The target is an FeS cluster biogenesis domain-containing protein from a Candidatus Lokiarchaeota archaeon.

Target sequence: MSITLTKSAKTYIQEHRIDSLLLDVDTIQEGCTAIYSPNLTVISHSSNSYLGSDTKYAEIIERKNLKLYISNRFVDTFGPRNEFHLDLKGFFDKILTLTNIETKTKNICKV

Starting antibody Fv, numbered sequentially along each chain (H: marks heavy, L: light, and target residues have no prefix): VH: QVQLVQSGGGVVQPGRSLKLSCLASGYSIEDSVFNWVKQRPGRGLEWIGRIIPLFGKTHYNQDFKDRFTISRDKSKNTLYLQMNSLRPEDTAVYYCARLEDGSLDDWGQGTLVTVSS VL: DIQMTQSPSTLSASVGDRVTITCKASENNDDYLSWYQQKPGKAPKLLIYGASSLQTGVPSRFSGSGSGTDFTLTISSLQPDDFATYYCGQQWQGSGTFGQGTKVEVK

Predicted starting complex, target first:
């Protein structure tokens, strides 16, 4: 199990004192196409009620004070993974992005 | 070609144990999530639980948690259902199935377990 | 856990009929709802995933619709091969449930 951070992602995490990330799935429907994307959300332990029962997560990975909470929905959609590459993307609005797992598209009107 | 081939069923007396097997071929079980499903004769489908073989993480229907254990052997590419303290109401066909995109898209052929005195 | 209530329990129909089966979930499941067909002595077969997506190899007369908690399986023109038992099911947030099933039988 590994988390690989680019230099920019590592710097961002340190500057914002990020200690926990949730890996989940974002779903966007455009006409007959459903787009499923990995979604990283910052979680703070001091305000985080999401850290309930262990049954809510597929796995929790910890590396050097960073916890990655892997949702069951992520595993159900993309399959289980043991390697995660994080980068900081965006020009004006910077976001932590998983770079080694591609989006999925489904044709939901397929006939 | 992806297949789930089941084995290990039979007729047993109440109170005994039985271990069912589910062999995957055509891919590694570490790439997917697997579920076990019970179907009593003439009855509907009942979810037993699941395993994420890469992590070894299991999740159970509370009705089965005390007596049933899901496991895997990664080197044999095989899933298991250990059933303990068997009762007559455990008489059923047991399926293993692969979870993909939130659905059970590949099912084993089923294994009949008969518990009778 | 999410409860799945499926209706009707039994449905009598003729070849050519439009068949509609409903499934209600006790909670929103983010449309992780599937439909399965099962014939006697056989394993279930996936028809519809993600509430409305047709599985590869499934005839286009099958369709799924709905969102939130209310879901529908429709067979637009029933064929002889479609007499079977149908289940809705969901595996979501590490748990799973099935509806109690709908038997579609010859009228």
């Amino acid at each position: 199990m590994s988390i690989t951070l680019t230099k920019s992602a590592k710097t961002y995490i340190q500057e914002h004192r990020i200690d926990s990330l949730l890996l989940d799935v974002d779903t966007i429907q455009e006409g007959c196409t459903a787009i499923y994307s990995p979604n990283l959300t910052v979680i703070s332990h001091s305000s985080n009620s999401y850290l309930g029962s262990d049954t809510k997560y597929a796995e929790i990975i910890e590396r050097k004070n960073l916890k990655l909470y892997i949702s069951n929905r992520f595993v159900d959609t993309f399959g289980p993974r043991n390697e995660f590459h994080l980068d900081l993307k965006g020009f004006f609005d910077k976001i932590l992005t998983l770079t080694n797992i591609e989006t999925k598209t489904k044709n939901i009107c397929k006939v | 070609q992806v297949q789930l081939v089941q084995s290990g069923g039979g007729v047993v007396q109440p109170g005994r144990s039985l271990k069912l097997s589910c062999l995957a071929s055509g891919y590694s079980i570490e790439d997917s999530v697997f579920n076990w499903v019970k179907q009593r004769p003439g009855r509907g489908l009942e979810w037993i639980g699941r395993i994420i073989p890469l992590f070894g993480k299991t999740h159970y229907n509370q009705d089965f948690k005390d007596r049933f254990t899901i496991s895997r052997d990664k080197s044999k590419n095989t899933l298991y259902l250990q059933m303990n303290s068997l009762r007559p109401e455990d008489t059923a066909v047991y399926y293993c199935a692969r979870l993909e995109d939130g659905s059970l898209d590949d099912w084993g052929q089923g294994t009949l377990v008969t518990v009778s005195s | 856990d999410i409860q799945m209530t499926q209706s009707p329990s039994t449905l009598s129909a003729s070849v050519g009929d439009r068949v509609t089966i409903t499934c209600k979930a006790s909670e929103n499941n983010d449309d992780y709802l599937s439909w399965y067909q099962q014939k006697p002595g056989k394993a279930p077969k996936l028809l519809i995933y993600g509430a409305s997506s047709l599985q590869t190899g499934v005839p286009s007369r099958f369709s799924g619709s709905g969102s939130g908690t209310d879901f529908t399986l429709t067979i637009s023109s029933l064929q002889p091969d479609d007499f079977a038992t149908y289940y809705c099911g969901q595996q979501w947030q590490g748990s799973g449930t099935f509806g109690q099933g709908t038997k579609v039988e010859v009228k």

All structures and outcomes here are computational predictions about the binding interface, not measurements.

## Round 1

With H:F55V, H:H59N and L:Q93S, the antibody is predicted to bind far worse, so the starting sequence remains the working design. H:Phe55 in CDR-H2 rests against Met1, Ala58, Glu59 and Pro80, whereas the other two original residues only graze the target. Valine probably cannot span that patch, though the variant has no reliable pose to confirm this.

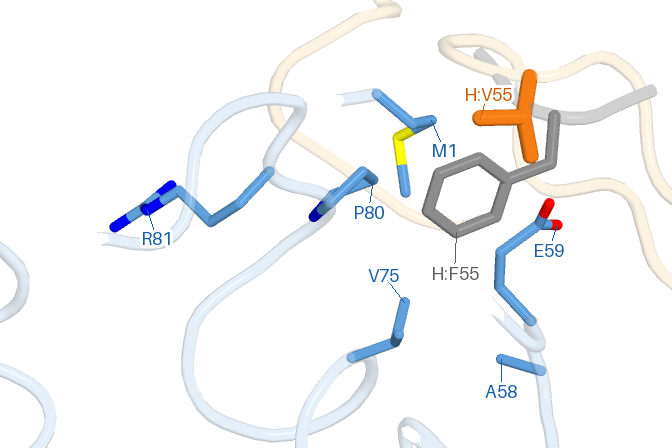
H:F55V near Met1, Ala58, Glu59 and Pro80, with the old side chain gray, the new one orange and target residues blue. Only one of the repeated predictions is pictured each time, with dashes for its possible hydrogen bonds; only those that persist from model to model count as bonds in the text.

## Round 2

H:I52E, L:Y32Q and L:Y49E make predicted binding much worse and are discarded. No dependable pose emerges. Glutamate plausibly suits the nonpolar Ala58, Val75 and Pro80 less well than H:Ile52 does. Two rings also disappear: L:Tyr32, which hydrogen-bonds to Arg73 and Thr77, and framework L:Tyr49, which lies against Lys106.

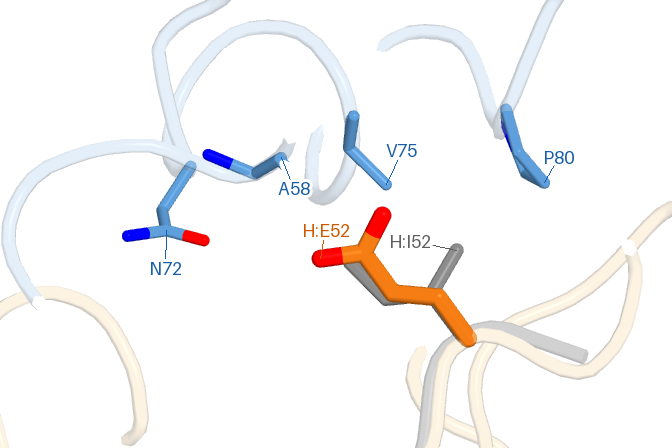
H:I52E overlaid on the earlier pose, beside Ala58, Val75 and Pro80.

## Round 3

The variant carrying H:L54G, H:D101N and H:G102L is also predicted to bind far worse and is dropped. Glycine removes the side chain covering Pro80, Arg81 and Asn82. In CDR-H3, asparagine lacks the charge that pairs H:Asp101 with Lys104 and Lys106, and leucine adds bulk where the H:Gly102 backbone bonds to Asp76. Without a trustworthy pose, these effects cannot be separated.

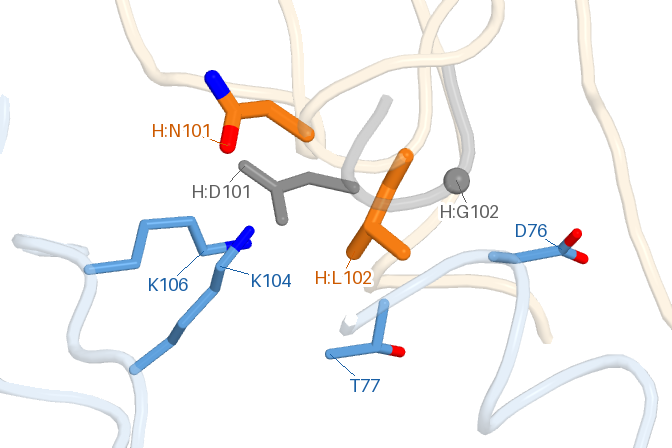
H:D101N and H:G102L with Asp76, Thr77, Lys104 and Lys106.

## Round 4

H:K57T, H:L99K and L:Q93Y are predicted to bind worse and are not kept. The new contacts look attractive: H:Thr57 trades a backbone partner, Asp54, for Ala58, H:Lys99 forms a salt bridge with Asp76, and L:Tyr93 meets Asn72 and Arg73. However, Asp76 loses its bonds to H:Arg50 and H:Gly102, and H:Phe55 leaves Pro80. These losses may outweigh the gains.

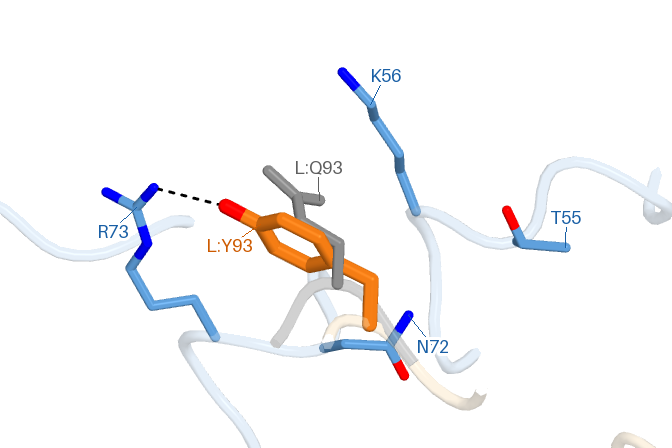
L:Q93Y near Lys56, Asn72 and Arg73.

## Round 5

Combining L:S53N, L:Q93D and L:G96A gives better predicted binding, and this becomes the working design. Two marginal positions now engage the target: L:Asn53 in CDR-L2 hydrogen-bonds to the Asn107 backbone, and L:Asp93 in CDR-L3 pairs with the positive Lys56. L:Ser52 also gains a bond to the Ile108 backbone, while L:Ala96 makes no lasting contact. The benefit probably comes from adding polar contacts around an intact center.

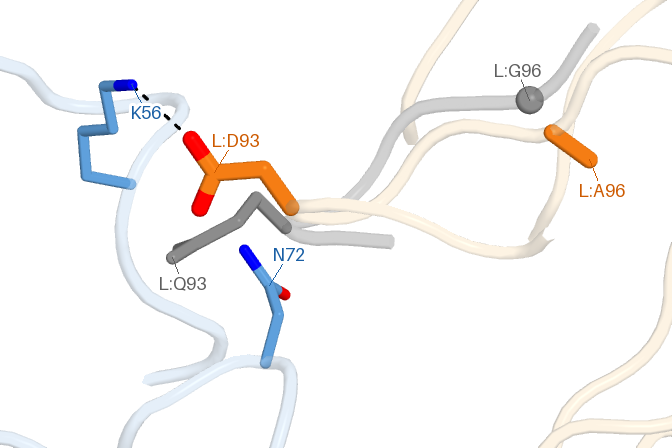
L:Q93D and L:G96A with Lys56 and Asn72.

## Round 6

H:F55A, H:G102E and L:G94Y yield a variant expected to bind far worse, and it is set aside. Its placement is uncertain. Alanine strips away the H:Phe55 ring, glutamate brings negative charge near Asp76, and tyrosine may crowd a spot where L:Gly94 just brushes Asn72.

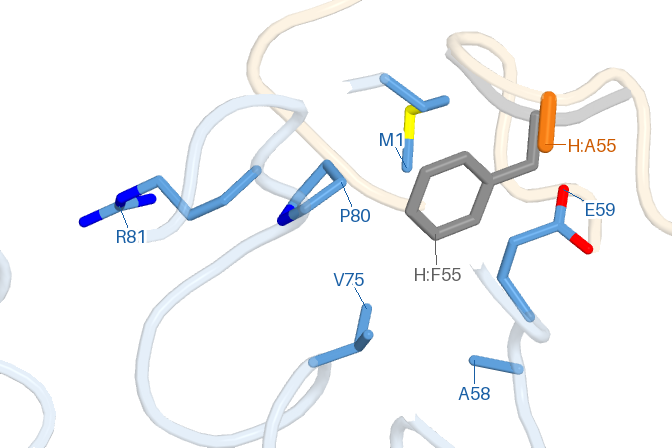
H:F55A overlaid on the earlier pose, near Met1, Ala58, Glu59 and Pro80.

## Round 7

After H:L54I, H:G102R and L:D31Q, predicted binding is about the same, so the working design stands. H:Ile54 holds Pro80 and Asn82 but not Arg81, and position L:31 stays peripheral. H:Arg102 keeps the backbone bond to Asp76 and adds packing against Asp76 and Thr77, so glycine is not obligatory here. Lost contacts with Pro80, Lys106 and Thr77 elsewhere may offset that gain.

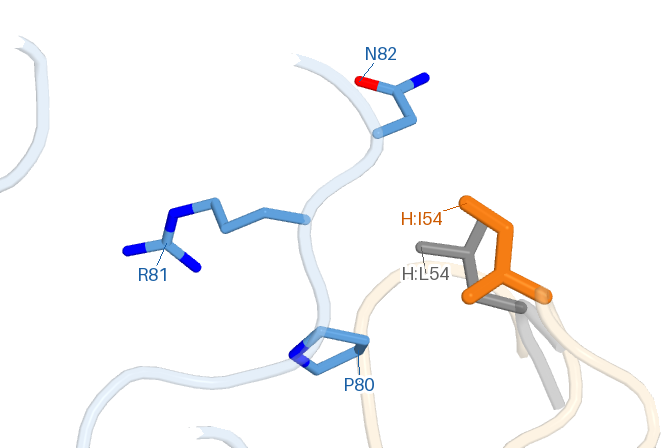
H:L54I beside Pro80, Arg81 and Asn82.

## Round 8

H:R50K, H:F55P and H:G102K are predicted to bind much worse and are abandoned. No credible pose is found. Lysine keeps the charge of H:Arg50 but lacks the branched tip suited to linking Asn72 and Asp76. Proline removes the H:Phe55 ring and constrains the loop. Since arginine was tolerated at H:102, positive charge there seems a less likely cause.

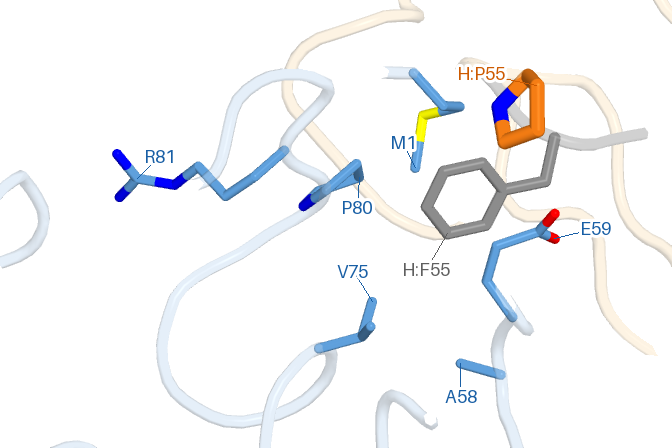
H:F55P near Met1, Ala58, Glu59 and Pro80.

## Round 9

With H:L54R, H:D101G and L:D31R, predicted binding is far worse, and the replacements are dropped. H:Arg54 retains leucine's packing and adds a bond to the Pro80 backbone, while L:Arg31 hardly reaches the target. H:Gly101 keeps its backbone bond to Asp76 but loses both lysine salt bridges and the packing on Lys106. L:Ser52 also loses its bond to Ile108, suggesting a loosened hold on the target's C-terminal stretch.

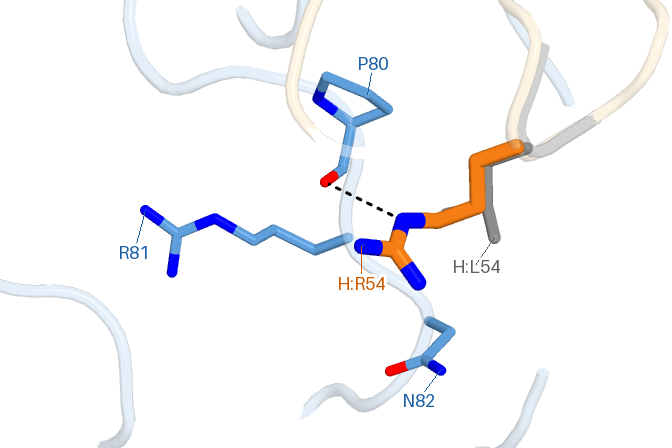
H:L54R beside Pro80, Arg81 and Asn82.

## Round 10

The combination H:V33G, H:L54V and H:F55W is predicted to bind worse and goes no further. Tryptophan extends to Ile70, Val75 and the Arg81 backbone, and H:Lys57 gains a salt bridge to Glu59. But H:Val54 holds only Pro80, and H:Gly33 loses a faint contact. H:Ile52 leaves Ala58, and both H:Arg50 and H:Leu99 lose interactions with Asp76. The larger ring may gain its contacts at its neighbors' expense.

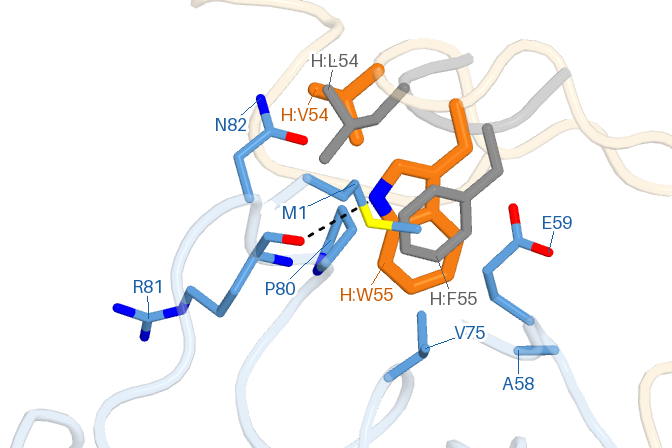
H:F55W and H:L54V with Met1, Ala58, Glu59, Val75 and Pro80 to Asn82.

## Round 11

H:S32Y, H:L99D and L:S52V lead to much worse predicted binding and are left behind. The pose is unreliable, but chemistry offers possible reasons. Aspartate at H:99 would face the like-charged Asp76, valine lacks the hydroxyl that L:Ser52 can offer the Ile108 backbone, and tyrosine adds bulk near Pro80.

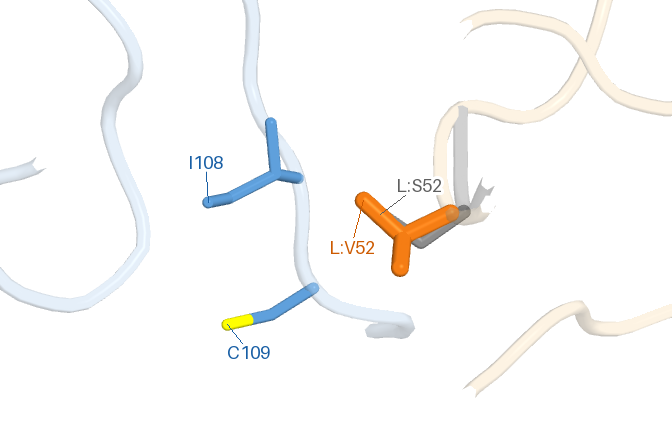
L:S52V overlaid on the earlier pose, beside Ile108 and Cys109.

## Round 12

Introducing H:R50P, L:D31Y and L:N53R is likewise predicted to make binding far worse, so the working design is unchanged. The model cannot settle on a pose. Proline cannot reproduce the bonds from H:Arg50 to Asn72 and Asp76, and may distort its strand. The larger light-chain residues could also fit poorly near Tyr36, Arg73 and Asn107.

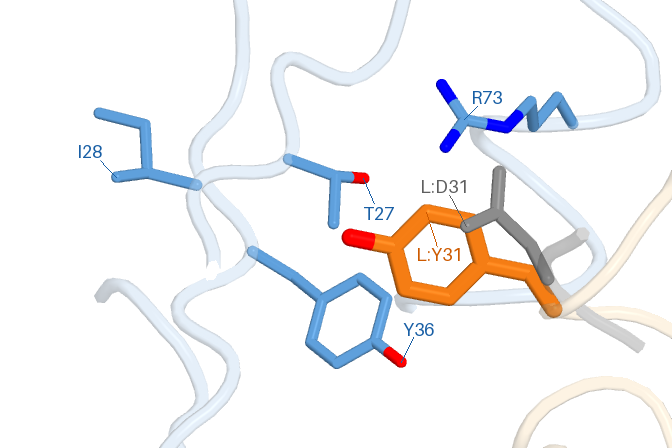
L:D31Y overlaid on the earlier pose, near Tyr36 and Arg73.

## Round 13

H:S103A, L:N53Q and L:Q91R are predicted to bind better, giving a new working design. Where glutamine only skimmed Asp76, L:Arg91 packs against it and forms a salt bridge, while H:Arg50 gives up its own. The L:Asp93 backbone gains a bond to Asn72. L:Gln53 preserves the Asn107 bond and H:Ala103 has no stable contact, so arginine is the likeliest contributor, although it is not tested alone.

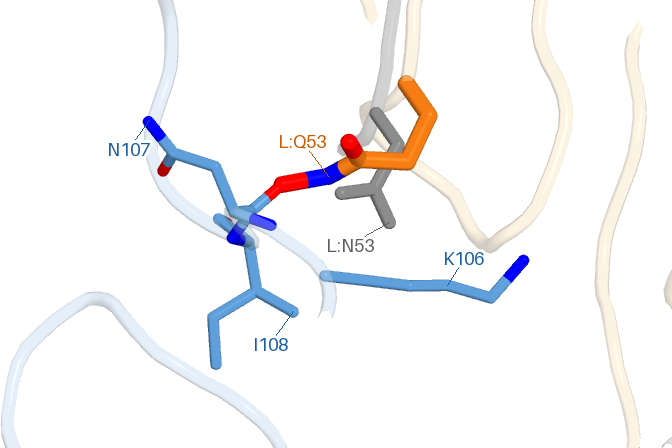
L:N53Q beside Lys106, Asn107 and Ile108.

## Round 14

With H:F34Y, H:L99K and L:R91Y, the antibody is expected to bind far worse, and the variant is discarded. L:Tyr91 still touches Asp76 but cannot pair with its charge. H:Lys99 supplies a salt bridge instead, and H:Tyr34 stays off the interface. As in round 4, H:Gly102 loses its Asp76 bond and H:Phe55 leaves Pro80; here H:Ile52 also leaves Val75. The repetition suggests that lysine at H:99 unsettles the heavy chain's fit.

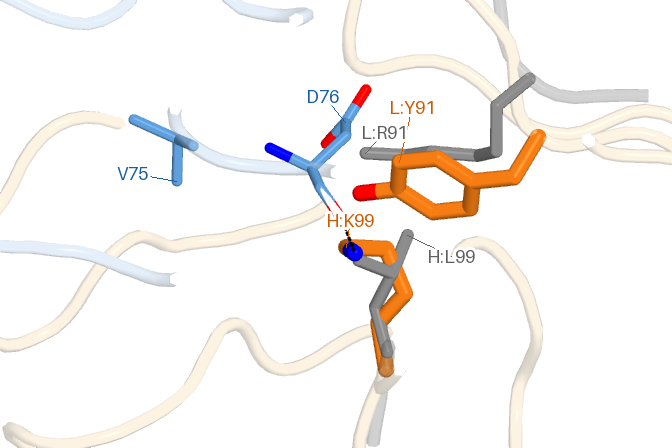
H:L99K and L:R91Y with Val75 and Asp76.

## Round 15

The replacements H:G56D, L:D30T and L:Q53N give better predicted binding and enter the working design. Their own contacts do not explain this: H:Asp56 has no persistent partner, L:Thr30 loses a backbone bond to Arg73, and L:Asn53 no longer bonds to Asn107. Nearby, however, H:Lys57 pairs with Glu59, L:Asp31 packs against Arg73, and L:Tyr32 settles on Thr77. The gain may come from repositioned loops.

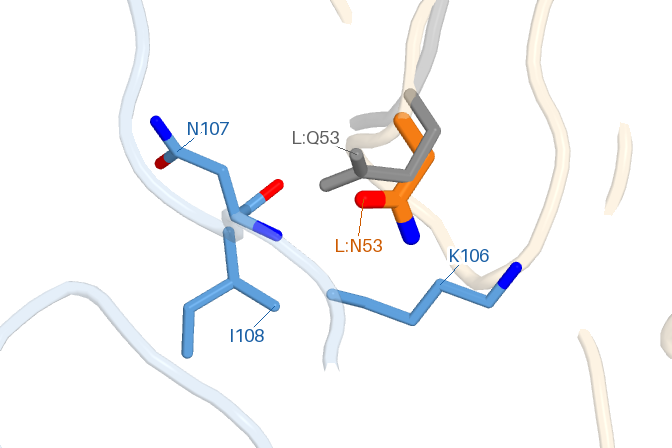
L:Q53N beside Lys106, Asn107 and Ile108.

## Round 16

H:D101H, L:Y49F and L:S52G leave predicted binding essentially unchanged and are not adopted. H:His101 gives up both lysine salt bridges but packs against Tyr36 and Lys106 and bonds to the Asp76 backbone, so packing can apparently substitute for charge. L:Phe49 keeps the Lys106 contact without a hydroxyl. L:Gly52 loses the Ile108 bond, while H:His59 gains contact with Thr55.

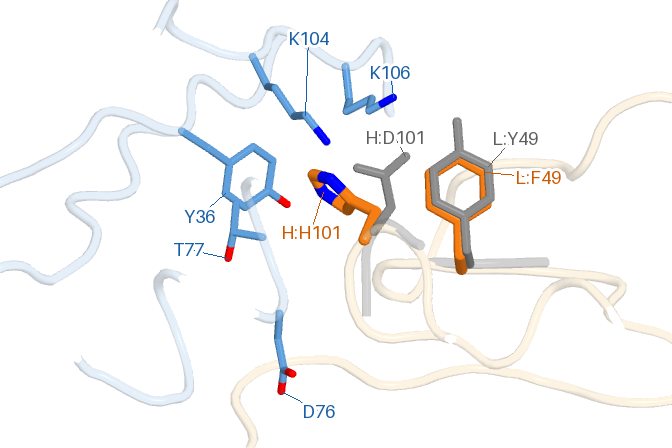
H:D101H and L:Y49F with Tyr36, Asp76, Lys104 and Lys106.

## Round 17

For H:D31S, H:L54E and L:Y32L, the prediction is far worse binding, and the working design is retained. H:Ser31 remains marginal, and H:Glu54 keeps Pro80 and bonds to Asn82 but loses Arg81. L:Leu32 gives up tyrosine's packing on Tyr36 and Thr77 and its Thr77 hydrogen bond, and L:Asp31 slips off Arg73. Losing this CDR-L1 foothold probably accounts for much of the decline.

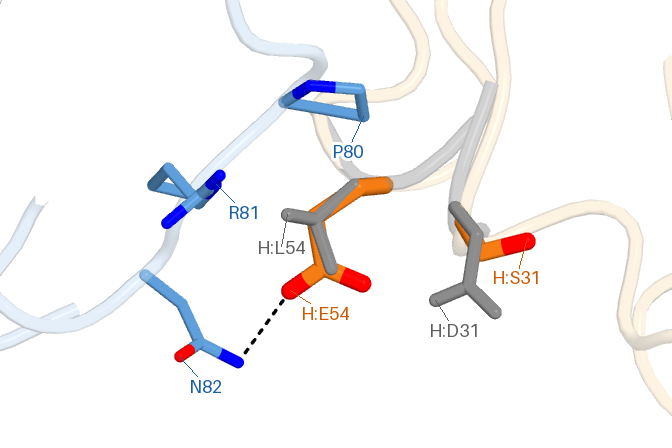
H:L54E and H:D31S with Pro80, Arg81 and Asn82.

## What the predictions favor

The best design comes from round 15. It carries H:G56D, H:S103A, L:D30T, L:S53N, L:Q91R, L:Q93D and L:G96A, and is predicted to bind far better than the start, with a confidently modelled interface.

Final sequence: VH: QVQLVQSGGGVVQPGRSLKLSCLASGYSIEDSVFNWVKQRPGRGLEWIGRIIPLFDKTHYNQDFKDRFTISRDKSKNTLYLQMNSLRPEDTAVYYCARLEDGALDDWGQGTLVTVSS VL: DIQMTQSPSTLSASVGDRVTITCKASENNTDYLSWYQQKPGKAPKLLIYGASNLQTGVPSRFSGSGSGTDFTLTISSLQPDDFATYYCGQRWDGSATFGQGTKVEVK

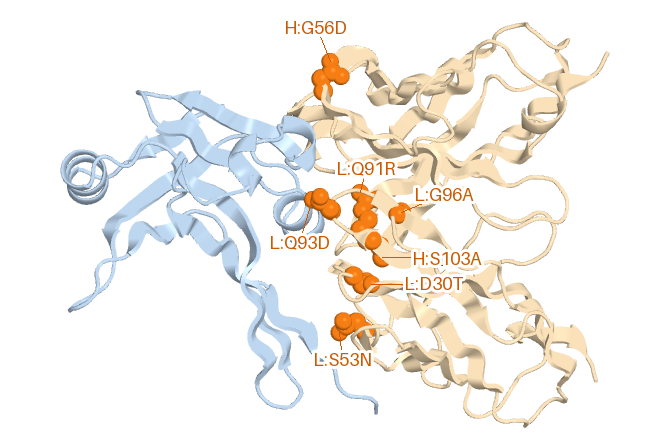
The final complex, with the target pale blue, the antibody pale orange and side chains that differ from the start as orange spheres.

Because replacements always come in groups, the preferences at individual positions are inferences. The predictions favor a hydrophobic CDR-H2, with H:Ile52, leucine or isoleucine at H:54, and H:Phe55 together covering Met1, Ala58, Val75 and the Pro80 loop. Beside them, the positive H:Lys57 suits Glu59.

At the helix bearing Asp76, they favor arginine at L:91 for the salt bridge, nonpolar H:Leu99 alongside, and a backbone bond from H:102. H:Arg50 and L:Asp93 hydrogen-bond to Asn72, while L:Tyr32 offers a ring and a hydroxyl to the surface around Tyr36 and Thr77.

Toward the C-terminus, the acidic H:Glu100 and H:Asp101 complement Lys104 and Lys106, though histidine appears tolerable at H:101. An aromatic ring at L:49 suits Lys106, and L:Ser52 adds a seemingly dispensable bond to Ile108.

The predictions argue against shrinking H:Phe55, putting charge at H:52, H:54 or H:99, and replacing H:Arg50 or L:Tyr32. They favor new polar contacts and changes at lightly engaged loop positions, provided the central packing stays in place.